Mutating a minibinder against a Ruegeria ParA family protein

The target was a ParA family protein from Ruegeria: MKVIACYSNKGGVGKTATAVNLAYSLSLAGVRTLLCDLDPQGASGFYFRLKPSKSLTNARFFDDTKRLNQAIRESDFENLDVLPANQSYRGFDILLSQMCERKSPLDRALSGVQFDYEVVVLDCPPNLSLFAEHILRTADAILVPVIPSTLSQRTFHQLVKFFKKNDLSIKKLLCFFSMVQKTKTLHRHTIEDMKRTYGKRFLKTQIPFASEVERMGIYRAPVTVTARNCNASKAYLSLCEEVILRVFNS

The starting minibinder was: MESSEERRRKIRKKYQAFFRKVLKDEELRKRFFEVLRERFEDPEVDAKKAFLIASREVYREYRRRQ

The two are predicted to dock like this:
């Protein structure tokens, strides 16, 4: 079972859209996929028309394998199940700080589904926290969408510093530029500069800025379902291809 | 004799099993996504159908080479 975390230390970068469209693309290929919504307000579960979990609280997430499995919901799509979020997930950091005697609580929680799914996609909250450290340590790959704007290099440098401070491997980082507007000189220059500095961490695929991706919130479905011919849908397919190459290629 | 439902299930299971080979073989992956991108250009083909067509075409090419 492979664990792929969709993560960023800043909100609004296309993290949830990435998680939704990647999980959907894997399911179309016949990969048994679980999408875990770890945002307490229910980010990716919303796009699959699922309500937040009432029973799977933050404590039960780590300690109650039976309730975790019972909280899993089928999506409308074959080979794709979703673990909806719970509001108590905003308290993961406090809970984890109190679990000082446990090794790798996230690894243990996910091992409870390891025979049911080939891939787990984690839709992570945007922060640099103790919970983020657990996610980034457990994941086999960490997908990081980056908007190529004026603060992008600073924000990304903070992420790299966080990895070094916590002895996390930067080799797990699969970064890509998101919401790209190629007509903007700032975007082109930022992409060039960041590729020069961090080139080995960046995938070739870039996700264009697209109103069709923004409309996912209206249709509550992956963009490949609602607007399959748009450039963004094609780009997410290319992203899925690169991710498969990097995660499953030994 | 197999029912129509049982035959459809066997066909789907075959292409899912073949995709495990696609995941592990760079040339098959490249070919699968190449065919898939071509089928995405057809407005009459939804995403699910495009994946099934790509799986079938790549599987037939693979078998001819065996």
């Amino acid at each position: 079972m492979k664990v792929i975390a969709c993560y960023s230390n800043k909100g609004g970068v296309g993290k949830t859209a990435t998680a939704v469209n990647l999980a959907y693309s894997l399911s179309l290929a016949g990969v048994r996929t679980l999408l875990c919504d770890l945002d307490p307000q229910g980010a990716s579960g919303f796009y699959f028309r699922l309500k937040p979990s009432k029973s799977l609280t933050n404590a039960r997430f780590f300690d109650d394998t039976k309730r975790l499995n019972q909280a899993i919901r089928e999506s409308d799509f074959e080979n794709l199940d979703v673990l909806p979020a719970n509001q108590s997930y905003r308290g993961f950091d406090i809970l984890l700080s109190q679990m000082c005697e446990r090794k790798s609580p996230l690894d243990r929680a996910l091992s409870g589904v390891q025979f049911d799914y080939e891939v787990v996609v984690l839709d992570c909250p945007p922060n640099l926290s103790l919970f983020a450290e657990h996610i980034l340590r457990t994941a086999d790959a960490i997908l990081v969408p980056v908007i190529p704007s004026t603060l992008s290099q600073r924000t990304f440098h903070q992420l790299v510093k966080f990895f070094k401070k916590n002895d996390l491997s930067i080799k797990k980082l699969l970064c890509f530029f998101s919401m790209v507007q190629k007509t903007k000189t700032l975007h082109r220059h930022t992409i060039e500069d960041m590729k020069r500095t961090y080139g080995k961490r960046f995938l070739k695929t870039q996700i264009p800025f697209a109103s069709e991706v923004e409309r996912m919130g209206i249709y509550r479905a992956p963009v490949t379902v609602t607007a399959r011919n748009c450039n963004a849908s094609k780009a997410y397919l290319s992203l899925c291809e690169e991710v498969i190459l990097r995660v499953f290629n030994s | 004799m197999e029912s129509s439902e049982e035959r459809r299930r066997k066909i789907r299971k075959k292409y899912q099993a073949f995709f495990r080979k696609v995941l592990k073989d760079e040339e098959l992956r490249k070919r699968f996504f190449e065919v898939l991108r071509e089928r995405f250009e057809d407005p009459e083909v939804d995403a699910k159908k495009a994946f099934l067509i790509a799986s079938r075409e790549v599987y037939r090419e693979y078998r001819r080479r065996q």

Every structure and binding outcome here is a computed prediction rather than a measurement.

The first design put F40->E into the binder's second helix, and the modelled interaction became far weaker. F40 had rested against target T224, R228 and L237, with a backbone hydrogen bond to R228. The variant could not be placed reliably, but a charged carboxylate probably made a poor substitute for a ring covering nonpolar surface.

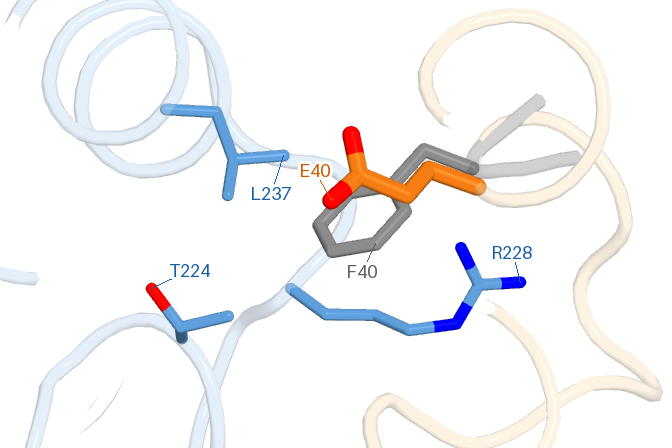
F40->E overlaid on the earlier pose near target T224, R228 and L237, with the old side chain gray, the new one orange and target residues blue. These views use one predicted model apiece and draw its polar contacts as dashes; the text counts only contacts that most of the models share.

With F40->N, the binder was less likely to bind than the start, by the model. Its pose was also uncertain. Asparagine is neutral, so charge alone could not explain both results, and the missing aromatic ring was the likely common cause.

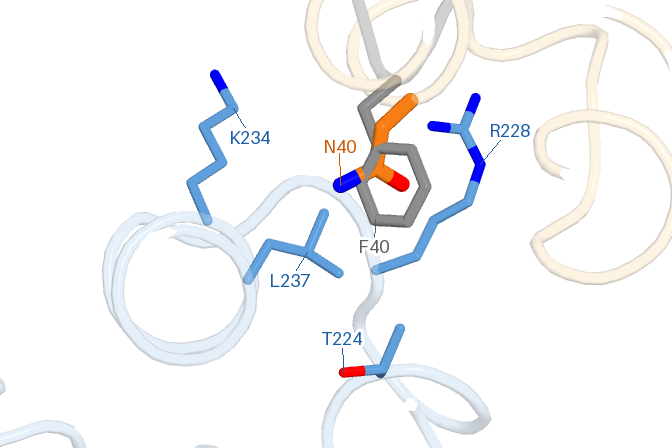
F40->N overlaid on the earlier pose beside target T224, R228, K234 and L237.

F33->L, also in the second helix, was predicted to be very harmful. F33 had lain against target E241 and I244. No dependable pose emerged, but since leucine is also hydrophobic, the site seemed to need the ring's size or flat shape.

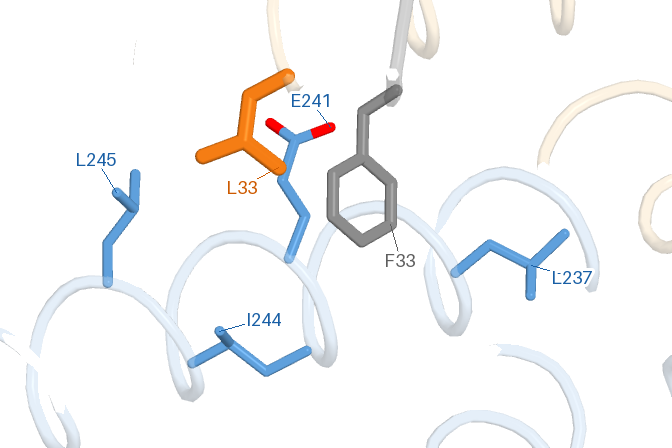
F33->L with target L237, E241, I244 and L245.

In the first helix, L23->R was predicted to impair binding. The leucine had nestled against target I244 and F248. Where the arginine would settle was unclear, though those nonpolar neighbours would offer little compensation for burying its charge.

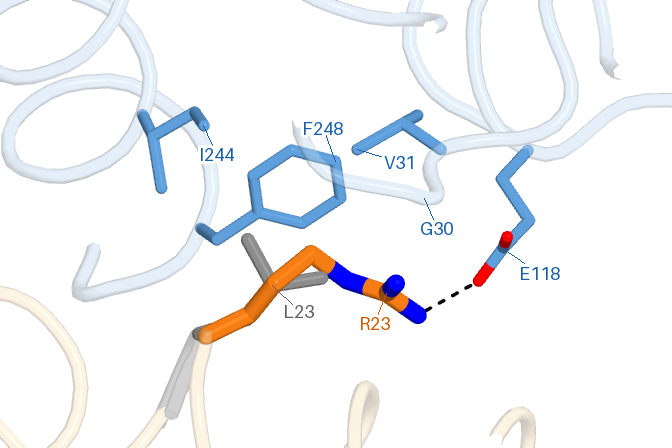
L23->R among target V31, E118, I244 and F248.

F33->D made the modelled interaction much weaker than the start's. The variant's placement was unresolved. Aspartate presumably gave up the ring's contact with target I244 while bringing a negative charge close to E241.

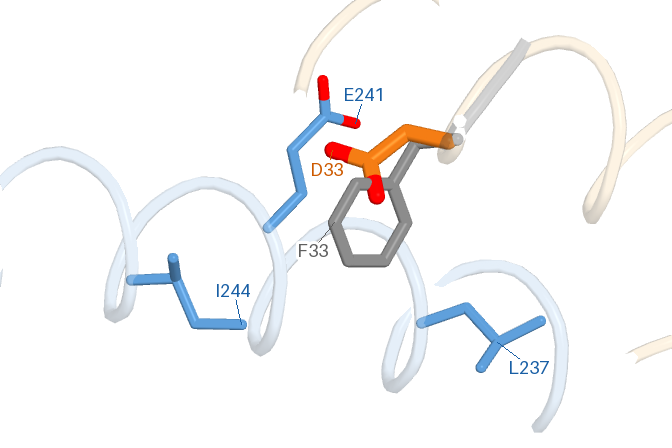
F33->D overlaid on the earlier pose near target L237, E241 and I244.

F33->R left the binder far less likely to bind, by the model. Arginine could in principle pair with target E241, yet no convincing pose appeared. Together, the substitutions at position 33 suggested that the ring's fit mattered more than charge or hydrophobicity alone.

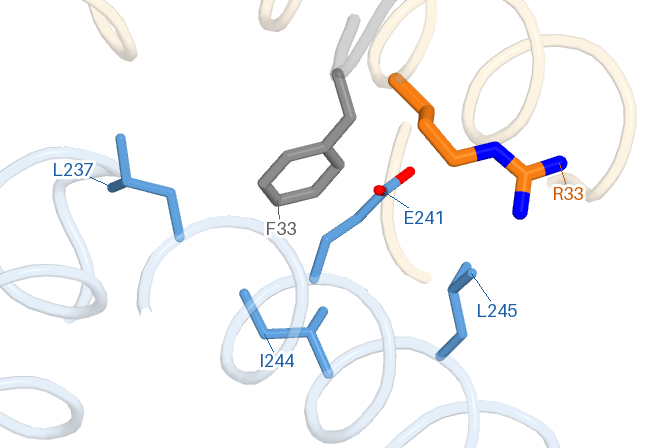
F33->R beside target L237, E241, I244 and L245.

The first-helix mutation R20->T was predicted to be harmful. R20 had formed a salt bridge with target E118, which short, neutral threonine cannot reproduce. Threonine also suits helices less well, and without a trustworthy pose either explanation remained possible.

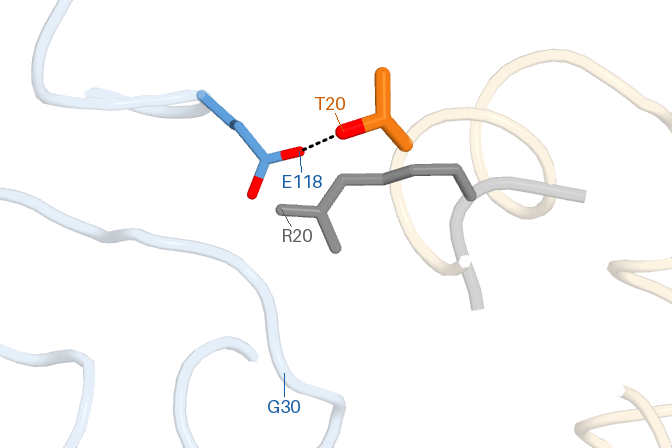
R20->T near target G30 and E118.

A47->N, in the third helix, strengthened the modelled interaction. Alanine had only grazed target Y24, L28, T224 and R228. Asparagine leaned on L28 and hydrogen-bonded to Y24, R228 and the backbone of T224. Its amide both donates and accepts hydrogen bonds, which probably suited this cluster of polar groups. Elsewhere, binder F40 gained a backbone hydrogen bond to target N229, while binder K48 and F51 eased away from target L28 and L237, respectively. This design became the running best.

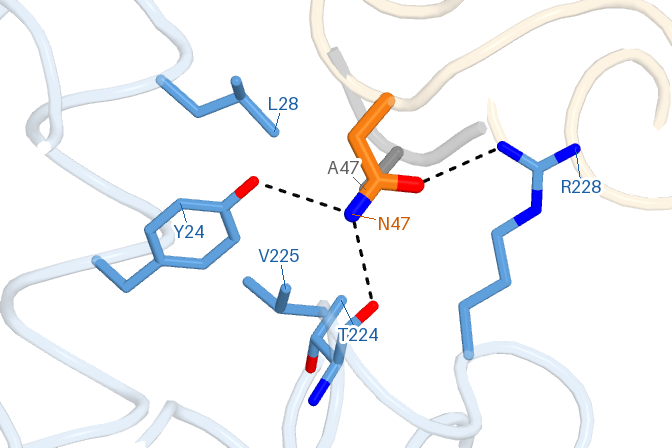
A47->N among target Y24, L28, T224, V225 and R228.

Adding K30->R in the second helix left predicted binding about the same. Both positive side chains merely brushed target E241, so the swap offered little new. The running best was unchanged.

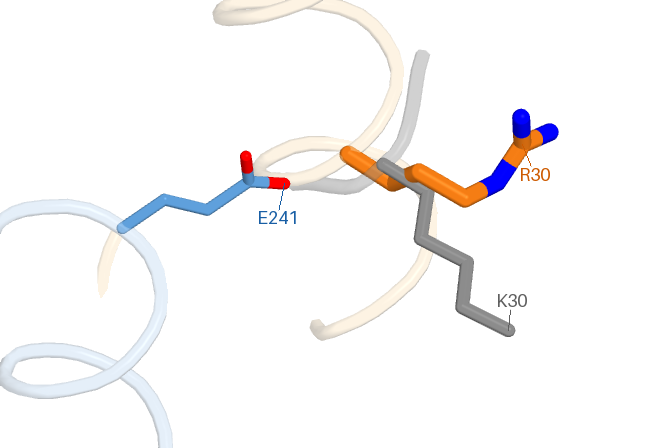
K30->R beside target E241.

The next design combined K24->R, K30->R and K48->E, one in each helix, and was predicted to improve binding. Position 24 lost its faint contact with target N249, and position 30 still skimmed E241. K48 had lightly touched target L28 and E78, whereas E48 grazed only E78. Binder R12, F19 and E26 gained contacts with target E78, G30 and L245, respectively, while the salt bridges from binder R20 to target E118 and binder E41 to target K234 disappeared. These contacts did not clearly explain the gain, and no single mutation could be credited. All three were carried forward.

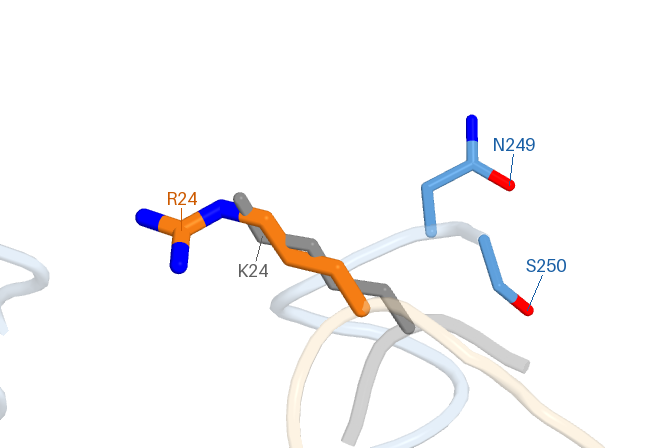
K24->R with target N249 and S250.

Together, E26->P and R29->A made the binder more likely to bind, by the model. Near the start of the second helix, E26 had lain against target L245, whereas proline met N249. Alanine kept only a light touch where R29 had pressed on target I244 and L245. Binder R30 now reached L245, binder L23 made a backbone hydrogen bond to N249, and R20 recovered its salt bridge, although binder F33 and L36 lost contacts with target A29 and L28. Proline often fits a helix's first turn and alanine may have made room, but their effects were not separated. The pair joined the running best.

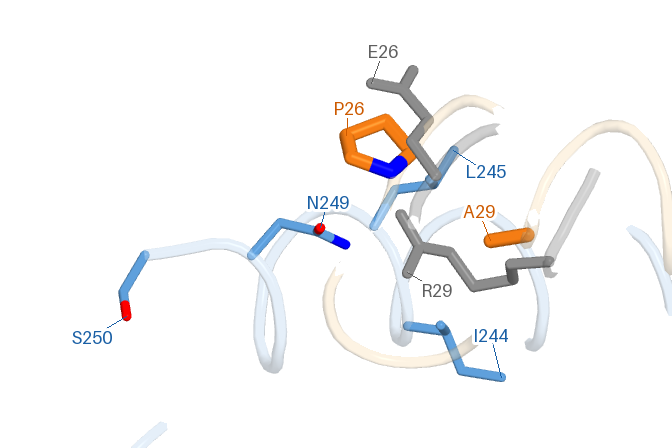
E26->P and R29->A near target I244, L245, N249 and S250.

F51->E, in the third helix, was predicted to be harmless but no help. The ring had covered target L28 and A29, and glutamate still met L28, perhaps through its methylene groups. This phenylalanine seemed more dispensable than F33 or F40. The mutation was not kept.

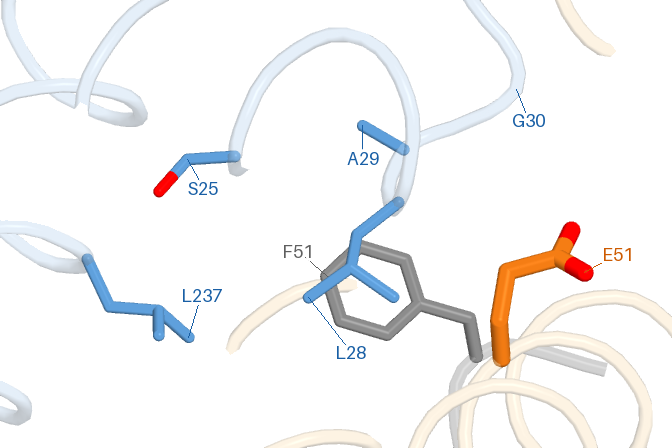
F51->E with target S25, L28, A29, G30 and L237.

After E48->W, the modelled interaction stayed about as strong as the running best's. Tryptophan settled against target E78, which glutamate had only skirted, and binder F33 regained target A29. However, binder R12 lost its own contact with E78, so the changes may have cancelled. E48 stayed.

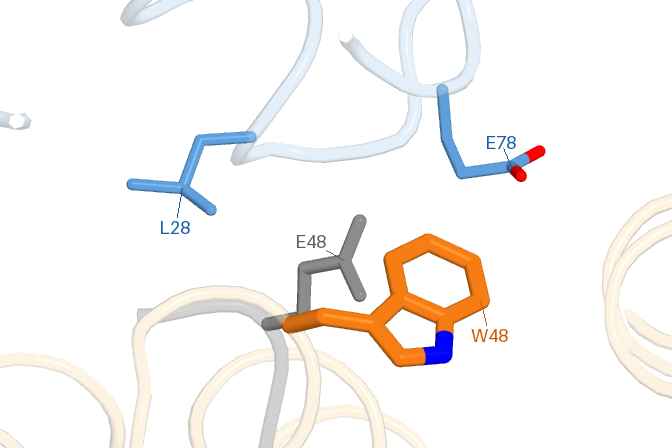
E48->W beside target L28 and E78.

K14->F, in the first helix, was predicted to be helpful and entered the running best. Neither residue touched the target consistently, so the effect was probably indirect. The neighbouring binder residue Y15 gained contacts with target E78 and N79, while binder R12 left E78 and binder F19 left target A29. R12 also replaced binder R20 in lying near the like charge of target R32. A subtle reseating of the helix was one possible explanation.

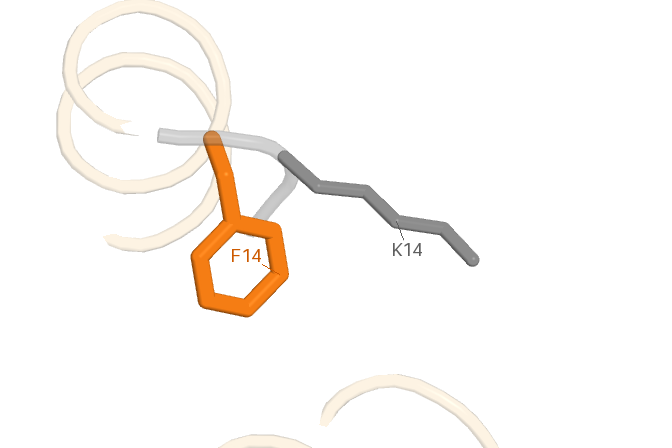
K14->F, with no target residue close enough to draw.

F40->E, now made on this running best, was predicted to impair binding severely and was discarded. F40 had contacted target L28, R228 and L237, with backbone hydrogen bonds to R228 and N229. Glutamate retained only the bond to R228. The binder shifted, and its Y15 lost target E78 and N79. New contacts from binder Q16 and F19 apparently could not make up for the ring.

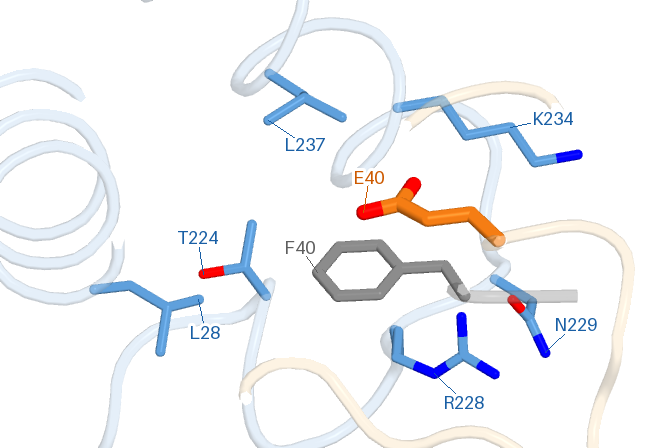
F40->E among target L28, T224, R228, N229, K234 and L237.

The overall best design carried K14->F, K24->R, E26->P, R29->A, K30->R, A47->N and K48->E. Its interface was confidently modelled, and it was predicted to be far more likely to bind than the start.

Its sequence was: MESSEERRRKIRKFYQAFFRKVLRDPELARRFFEVLRERFEDPEVDNEKAFLIASREVYREYRRRQ

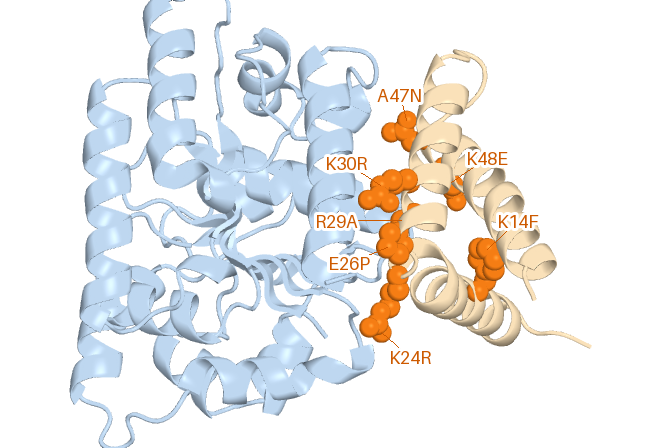
The final complex, with the target pale blue, the binder pale orange and side chains that differ from the start as orange spheres.

For this target, the predictions favored phenylalanine at binder position 33, against target A29, L237, C240, E241 and I244, and at position 40, against L28, R228 and L237. They also favored nonpolar leucine at 23, beside target I244, and asparagine at 47, hydrogen-bonding to Y24, T224 and R228. Binder Y15 and F19 added aromatic contacts and binder R37 paired with target E241, though these were never mutated. F14 and the pairing of P26 with A29 were preferred for less certain reasons, while positions 48 and 51 tolerated very different side chains. The changes to avoid, by the model, were leucine or a charged residue at 33, a polar or acidic residue at 40, arginine at 23 and threonine in place of R20.